# Shaping a minibinder against a DUF2795 protein

A lone tryptophan sits among the aliphatic and charged residues of a mostly helical site on our target, a DUF2795 domain-containing protein from Actinomycetes. We begin with an 87-residue minibinder that faces this site.

Target sequence: MANPNLTTPVTRIEIVDAIGGAFVASPVTAADLVAAADDAHARPEVLQTLRRLPARTYHSLRDLWEYLGDIPVDVED

Starting binder: SEEERRIERKIRRLLRVLAALRAIKKILKALERIVAALLAKDPTPEIAATLNTIRKNIARLDSYEEVISDKVAKLRRELERARRQRQ

Co-folded model of the target and the binder:
């Protein structure tokens, strides 16, 4: 049966782990971010989260949070 | 109160993390300057790739700082609210 580690929530820190360097070549598209996360071997849940982003360009990491506002910064205390 | 002290401890921990990230970033920026100077003297694809990797990692550290700084700001507002409600 599933345990807590199988469904660990996605966090903003985990997103930074996967794509935090992508904005060196800004602006980037949502597809560019998914590809960067895939290249970084991010969990499928991270890829699914990034796929929620609208098809547009993004100039900085901060631009993502208005579309991903439900994603917590870290595992809650 | 105990809740206020927990929030204060979290803030202090995150500030220590921010200080460490800033120290690492300073080292990477110094390395960036050295590798950029090397590339100017000897423009090889290997040196260019190294410079790009350094720049990507600096951008990654900037991203960590941004997310953690936003959390600290949020926790400071939460702490202020808890202190005011205690009155």
């Amino acid at each position: 049966m599933a345990n807590p580690n199988l469904t660990t929530p996605v966090t903003r820190i985990e997103i930074v782990d996967a794509i935090g360097g992508a904005f060196v070549a800004s602006p980037v598209t949502a597809a560019d971010l998914v590809a960067a996360a895939d290249d970084a071997h991010a969990r499928p849940e991270v890829l699914q989260t990034l796929r929620r982003l609208p098809a547009r360009t993004y100039h900085s990491l901060r631009d993502l949070w208005e579309y991903l506002g439900d994603i917590p910064v870290d595992v809650e205390d | 109160s105990e809740e206020e002290r927990r929030i204060e401890r979290k803030i202090r921990r995150l500030l220590r993390v921010l200080a460490a990230l800033r120290a690492i970033k300073k080292i990477l920026k110094a390395l960036e300057r050295i590798v950029a100077a090397l590339l100017a003297k000897d423009p090889t694809p290997e040196i260019a790739a190294t410079l790009n990797t350094i720049r990507k990692n600096i951008a990654r550290l900037d991203s960590y700082e941004e997310v953690i700084s936003d959390k600290v700001a949020k926790l400071r507002r939460e702490l202020e609210r808890a202190r005011r409600q205690r009155q």

Nothing here is measured in a laboratory: all structures and effects on binding are computed predictions.

The binder makes most of its contacts through its second helix. Its K56, A59, R60 and S63 lie along the target's V16, G20, G21 and V24. Binder Y64, V67 and I68 gather around target I13, with V67 also reaching the tryptophan, W65. Binder E66 and D70 form salt bridges with target R62, and binder K71 rests on target V73. From the first helix, K10 pairs with target D74.

Each trial makes a mutation in the parent, the best binder so far, and is judged against it.

## Trial 1: E66K

E66K is predicted to be very harmful. The parent's glutamate lies against target R62 and forms a salt bridge with it, whereas the lysine variant has no reliable pose. Placing a positive charge beside the arginine probably turns attraction into repulsion.

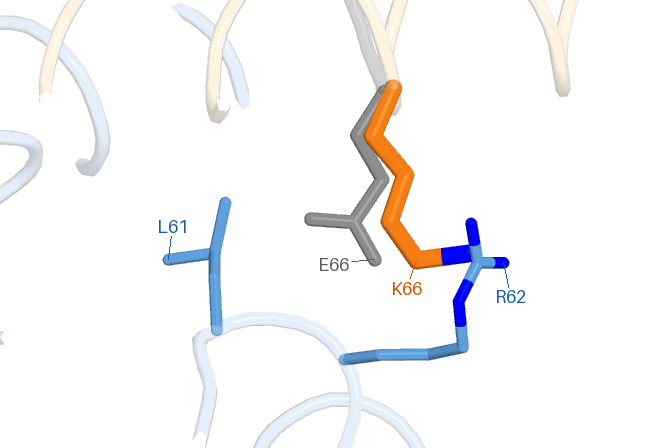
E66K is overlaid on the parent's pose near target L61 and R62, with the old side chain gray, the new one orange and target residues blue. The close-ups each come from a single predicted structure, whose polar contacts are dashed; only those that persist from model to model count as bonds in the text.

## Trial 2: Y64W

Enlarging the ring with Y64W is predicted to do serious harm. Tyrosine covers target I13, V16 and D17 and hydrogen bonds to D17. With tryptophan, the binder cannot be placed with confidence. The larger ring may fit poorly, and it lacks the hydroxyl of tyrosine.

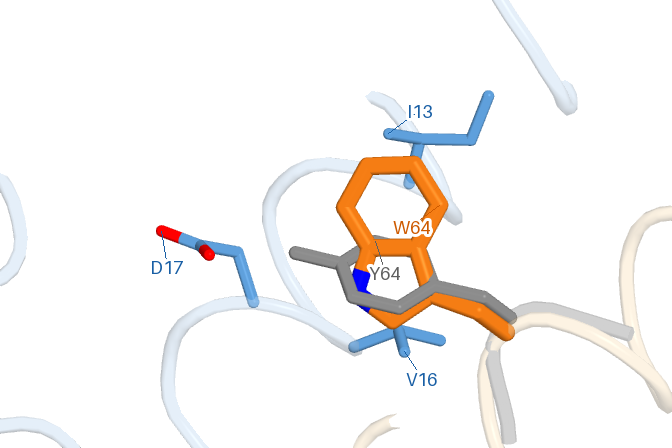
Y64W is shown with target I13, V16 and D17.

## Trial 3: V67E

The prediction for V67E is strongly harmful. Valine nestles among target R12, I13, W65 and V73, and replacing it leaves the pose uncertain. Despite the nearby arginine, these surroundings are largely nonpolar, so a carboxylate would probably give up water for little return.

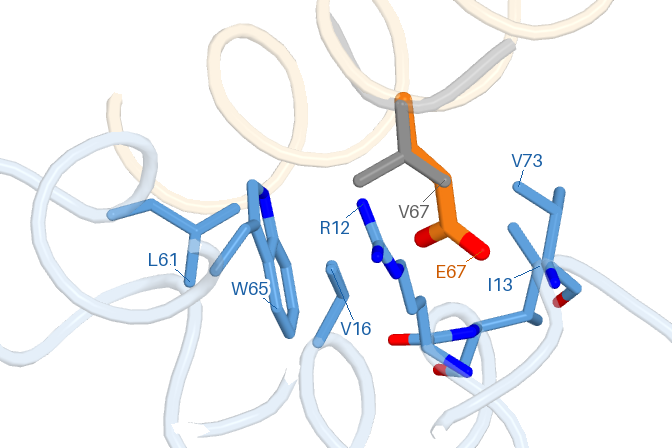
V67E is superimposed on the parent's pose amid target R12, I13, V16, L61, W65 and V73.

## Trial 4: I68G

I68G is predicted to be highly harmful. Isoleucine leans on target I13, while glycine holds no lasting contact. The binder also loses K10's salt bridge to target D74, R60's contact with target G20 and V67's with target W65. Such scattered losses suggest that glycine loosens the helix as well as removing a hydrophobic surface.

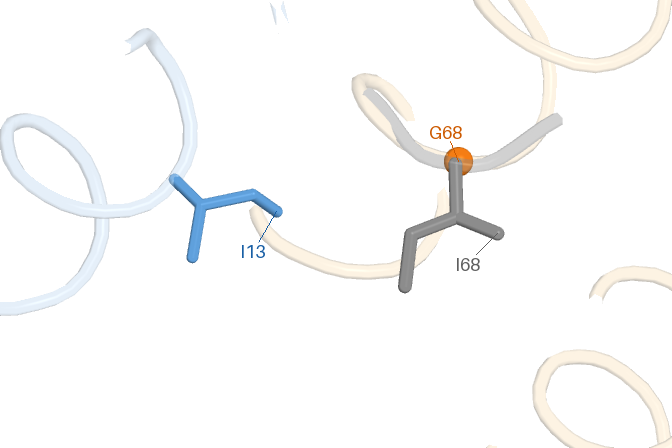
I68G appears beside target I13.

## Trial 5: K56D

A large harmful effect is predicted for K56D. Lysine rests against target V24, presumably through its hydrocarbon stem, and the aspartate variant finds no convincing placement. Aspartate may be too short and polar to substitute, and it brings negative charge toward an already acidic target.

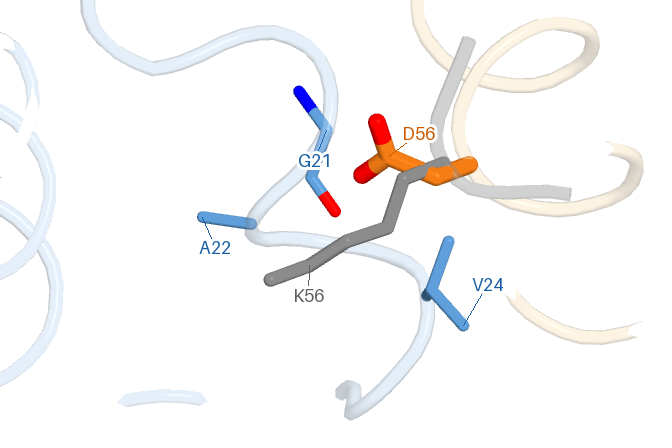
K56D is shown with target G21, A22 and V24.

## Trial 6: V67A

Trimming valine with V67A is predicted to be very harmful. The parent's contacts with target R12, I13, W65 and V73 give way to an unresolved binding mode. Alanine is nonpolar and suits helices, so the likely problem is too little bulk to fill the space.

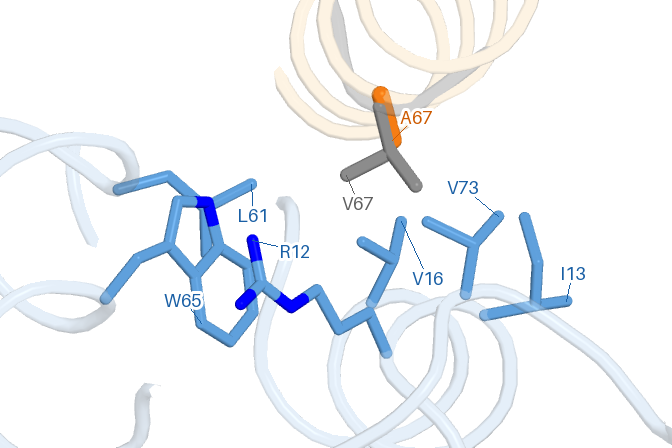
V67A is laid onto the parent's pose among target R12, I13, V16, L61, W65 and V73.

## Trial 7: R55M

R55M is predicted to be harmful. Arginine only grazes target V24, while methionine settles against it. The contacts do not explain the setback, but they show that adding a hydrophobic contact need not improve a design. The starting binder remains the parent.

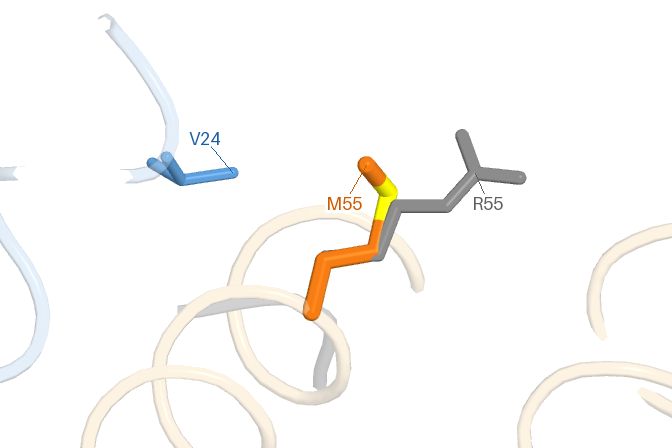
R55M appears next to target V24.

## Trial 8: V67P

Proline, introduced by V67P, is predicted to be severely harmful. Where valine meets target R12, I13, W65 and V73, the variant offers no trustworthy arrangement. Proline cannot donate a backbone hydrogen bond and probably distorts the helix in the middle of the interface.

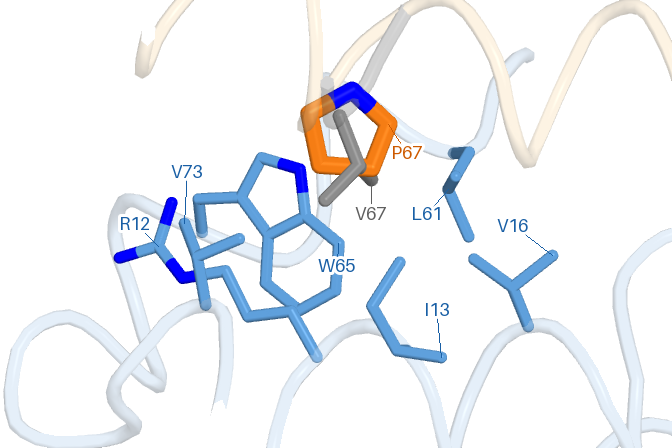
V67P is overlaid on the parent's pose with target R12, I13, V16, L61, W65 and V73.

## Trial 9: E66M

E66M is predicted to be helpful, and the variant becomes the parent. Methionine gives up the salt bridge but still lies against target R62. Elsewhere, binder R60 gains a hydrogen bond to the backbone of target D17, and binder V67 leaves target W65. With binder D70 already pairing with R62, a neutral chain along the arginine may serve better than another acid, while avoiding the repulsion suspected for lysine.

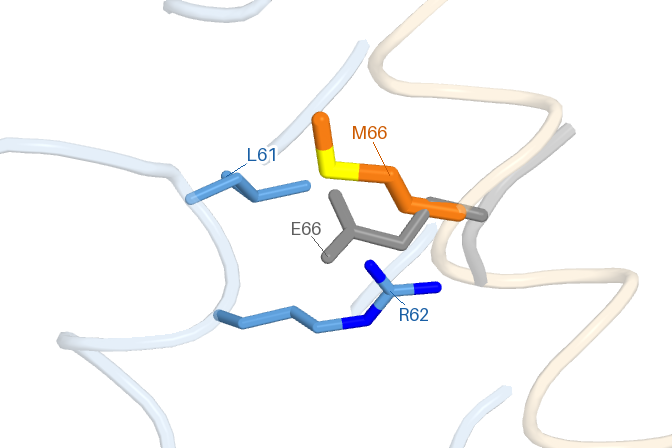
E66M is shown with target L61 and R62.

## Trial 10: R60Q

R60Q is predicted to be markedly harmful. Arginine lies over target G20 and hydrogen bonds to the backbone of target D17, but with glutamine the pose becomes unreliable. Glutamine can also donate hydrogen bonds, so the missing ingredient may be reach or positive charge.

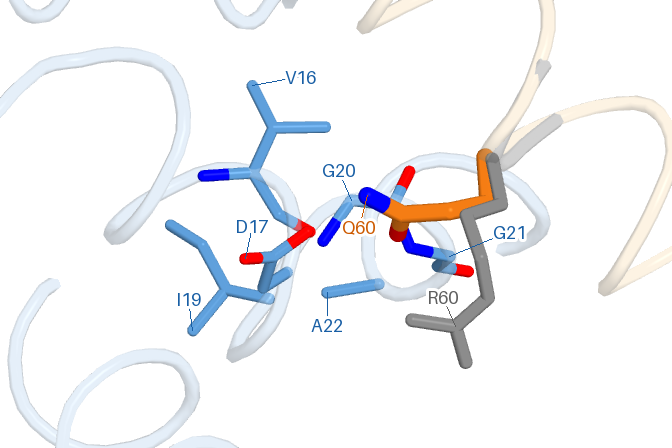
R60Q is superimposed on the parent's pose near target V16, D17, G20 and G21.

## Trial 11: V67E

In the parent carrying M66, V67E is again predicted to be very harmful. Valine here touches target R12, I13 and V73, and glutamate leaves no dependable complex. Removing the neighboring acid at binder position 66 apparently does not make a charge welcome here.

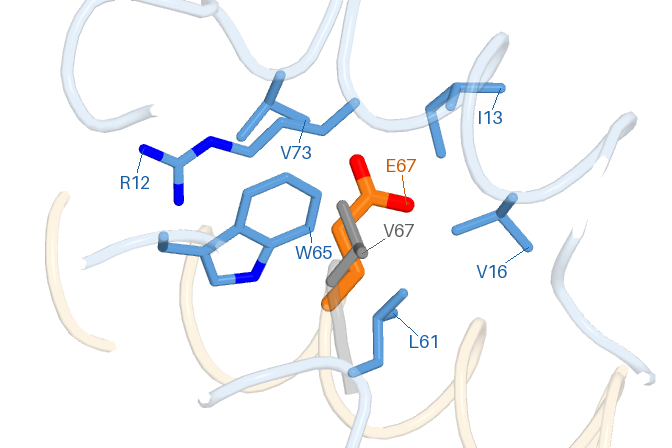
V67E is laid onto the parent's pose among target R12, I13, V16, L61, W65 and V73.

## Trial 12: K71Y

A helpful effect is predicted for K71Y, which joins E66M in the parent. Lysine touches target V73; tyrosine keeps that contact and extends to target D77, although binder V67 loses touch with target R12. The broad ring probably covers this loop better than a thin, flexible lysine.

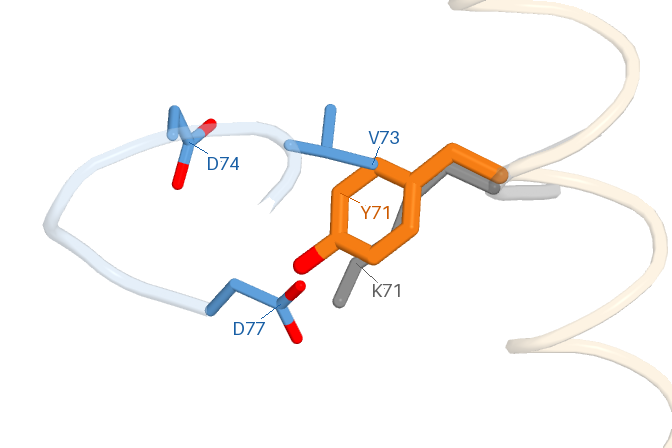
K71Y appears with target V73, D74 and D77.

## Trial 13: D70T

D70T is predicted to be strongly harmful. Aspartate forms a salt bridge with target R62, which threonine merely brushes. Binder V67 regains target W65, but this does not compensate. The likely cost is losing the arginine's remaining acidic partner on the binder.

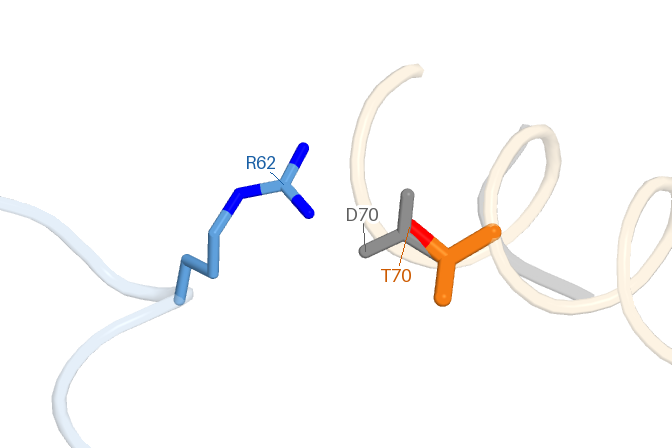
D70T is shown beside target R62.

## Trial 14: V67Q

For V67Q, the predicted harm is large. Valine in this parent contacts target I13, V16 and V73, while the glutamine variant cannot be confidently positioned. Since glutamine is neutral, charge alone cannot explain this position's sensitivity. It seems to need a compact hydrophobic side chain of sufficient bulk.

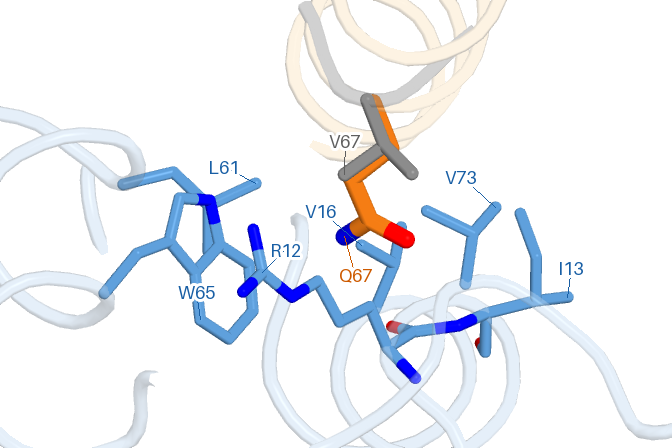
V67Q is overlaid on the parent's pose amid target R12, I13, V16, L61, W65 and V73.

## Trial 15: Y64Q

Y64Q is predicted to be harmless, though with no clear gain the parent keeps tyrosine. Glutamine loses target I13 but retains the V16 contact and the hydrogen bond to D17. Binder M66 and V67 pick up target L61, while binder S63 leaves target V16 and V67 leaves target I13 and V73. Taken with the tryptophan result, this suggests that fit and hydrogen bonding matter more here than aromatic character.

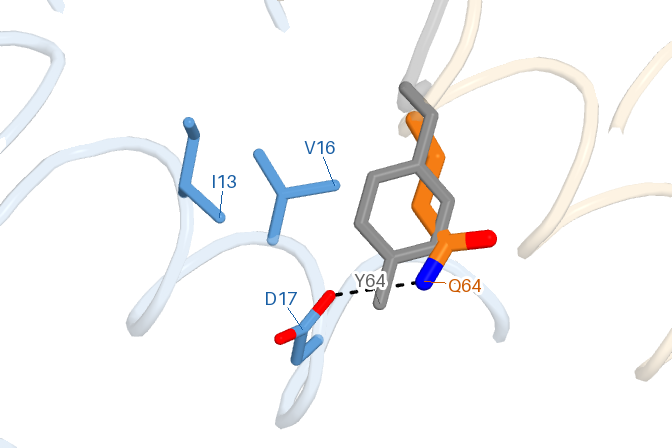
Y64Q appears with target I13, V16 and D17.

## Trial 16: D70M

D70M is predicted to be very harmful. Methionine trades the salt bridge with target R62 for contact with target W65. Binder Y64 adds contact with target D17 and binder M66 with target L61, while binder A59 loses target V24. As with threonine, new packing does not seem to replace the charge pair.

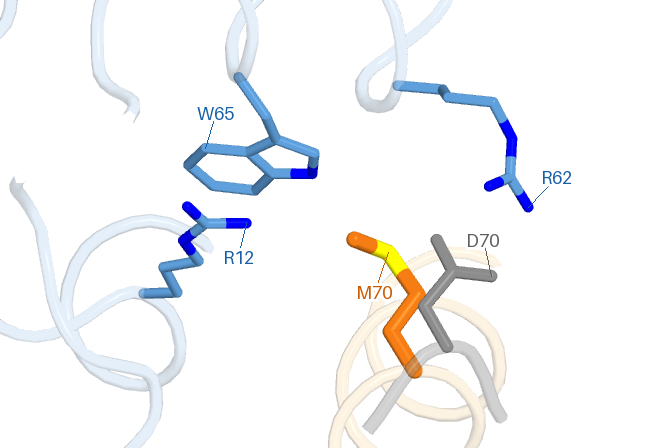
D70M is shown with target R12, R62 and W65.

## Trial 17: A59G

Removing a methyl group with A59G is predicted to be harmful. Alanine sits against target G21 and V24, whereas glycine only skims G20, G21 and V24. Binder Y64 gains contact with target D17, without rescuing the design. The methyl probably both fills a shallow space and steadies the helix.

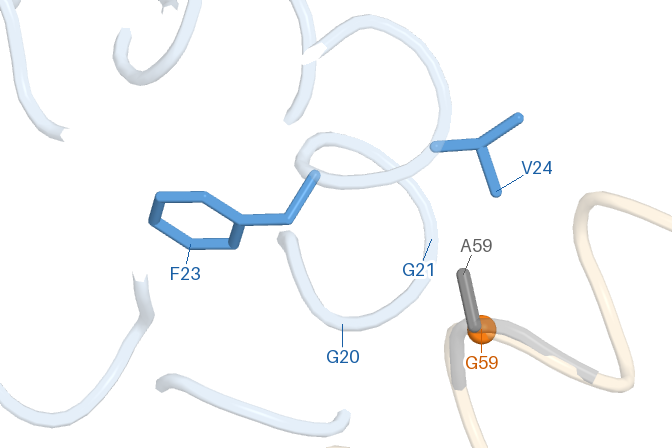
A59G appears opposite target G20, G21, F23 and V24.

## Trial 18: M66E

The reversion M66E is predicted to be highly harmful. Both side chains lie against target R62, and glutamate restores the salt bridge. The contacts alone do not account for so large a drop, but the result confirms the computed preference for methionine, now with binder Y71 present.

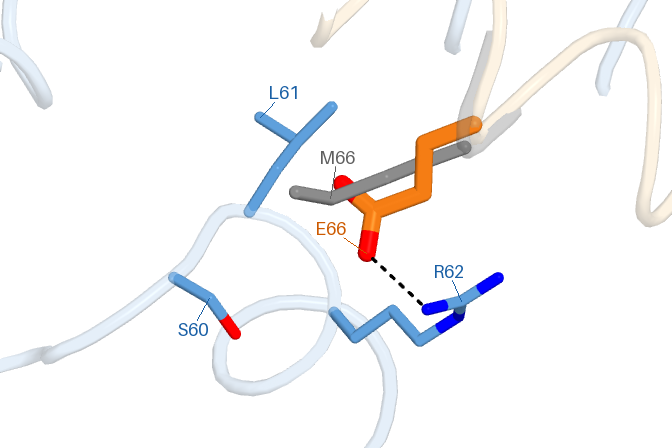
M66E is shown with target S60, L61 and R62.

## Trial 19: K74R

K74R is predicted to be helpful and is carried forward. Lysine and arginine both form a salt bridge with target D77, and the variant gains another between binder R13 and target E76. Arginine's broader charged group may hold the acidic tail of the target in a position that suits both pairings.

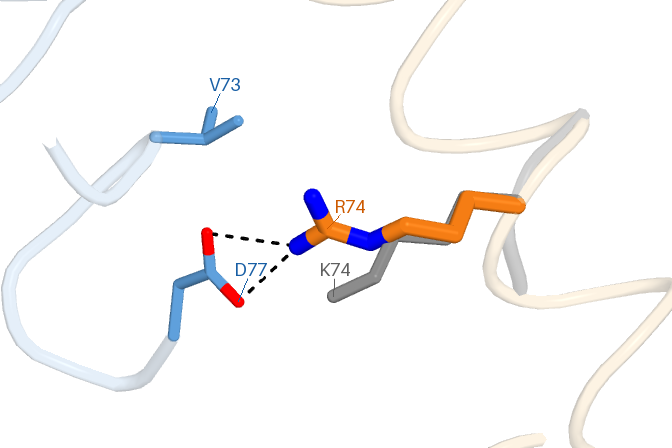
K74R appears beside target V73 and D77.

## What this target wants from a binder

The best design combines E66M, K71Y and K74R. It is predicted to be far better than the start, with a confidently modelled interface.

Final binder: SEEERRIERKIRRLLRVLAALRAIKKILKALERIVAALLAKDPTPEIAATLNTIRKNIARLDSYEMVISDYVARLRRELERARRQRQ

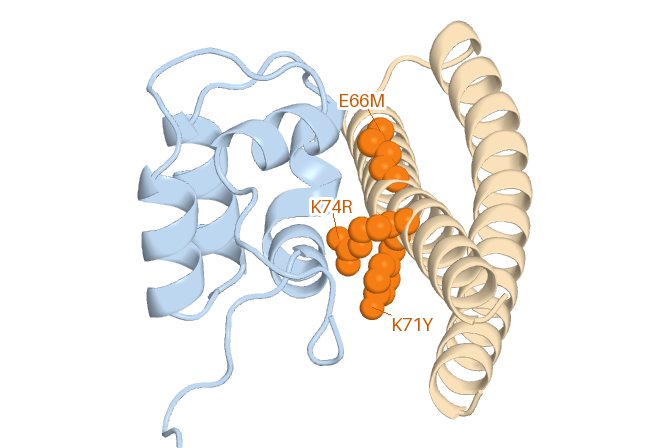
The final complex shows the target in pale blue, the binder in pale orange and the side chains that differ from the start as orange spheres.

The predictions favor an unbroken second helix with hydrophobic residues facing target I13: valine at binder position 67 and isoleucine at 68. Along the target's glycine-bearing helix, they favor alanine at 59 and arginine at 60, with binder S63 hydrogen bonding to the backbone of target G20. Position 64 accepts tyrosine or glutamine, both able to hydrogen bond to target D17.

Target R62 is best served in these models by methionine at binder position 66 and aspartate at 70. The target's tail favors tyrosine at 71 against its V73 and D77, and arginine at 74 paired with D77. Binder K10 and R13, neither of them mutated, supply further positive charge to the tail's acidic residues.

The predictions argue against polar, undersized or helix-breaking residues at binder position 67, glycine at 59 or 68, tryptophan at 64, lysine or glutamate at 66, and removing the acid at 70. They also prefer the original long, basic side chains at 55, 56 and 60 to the replacements tried.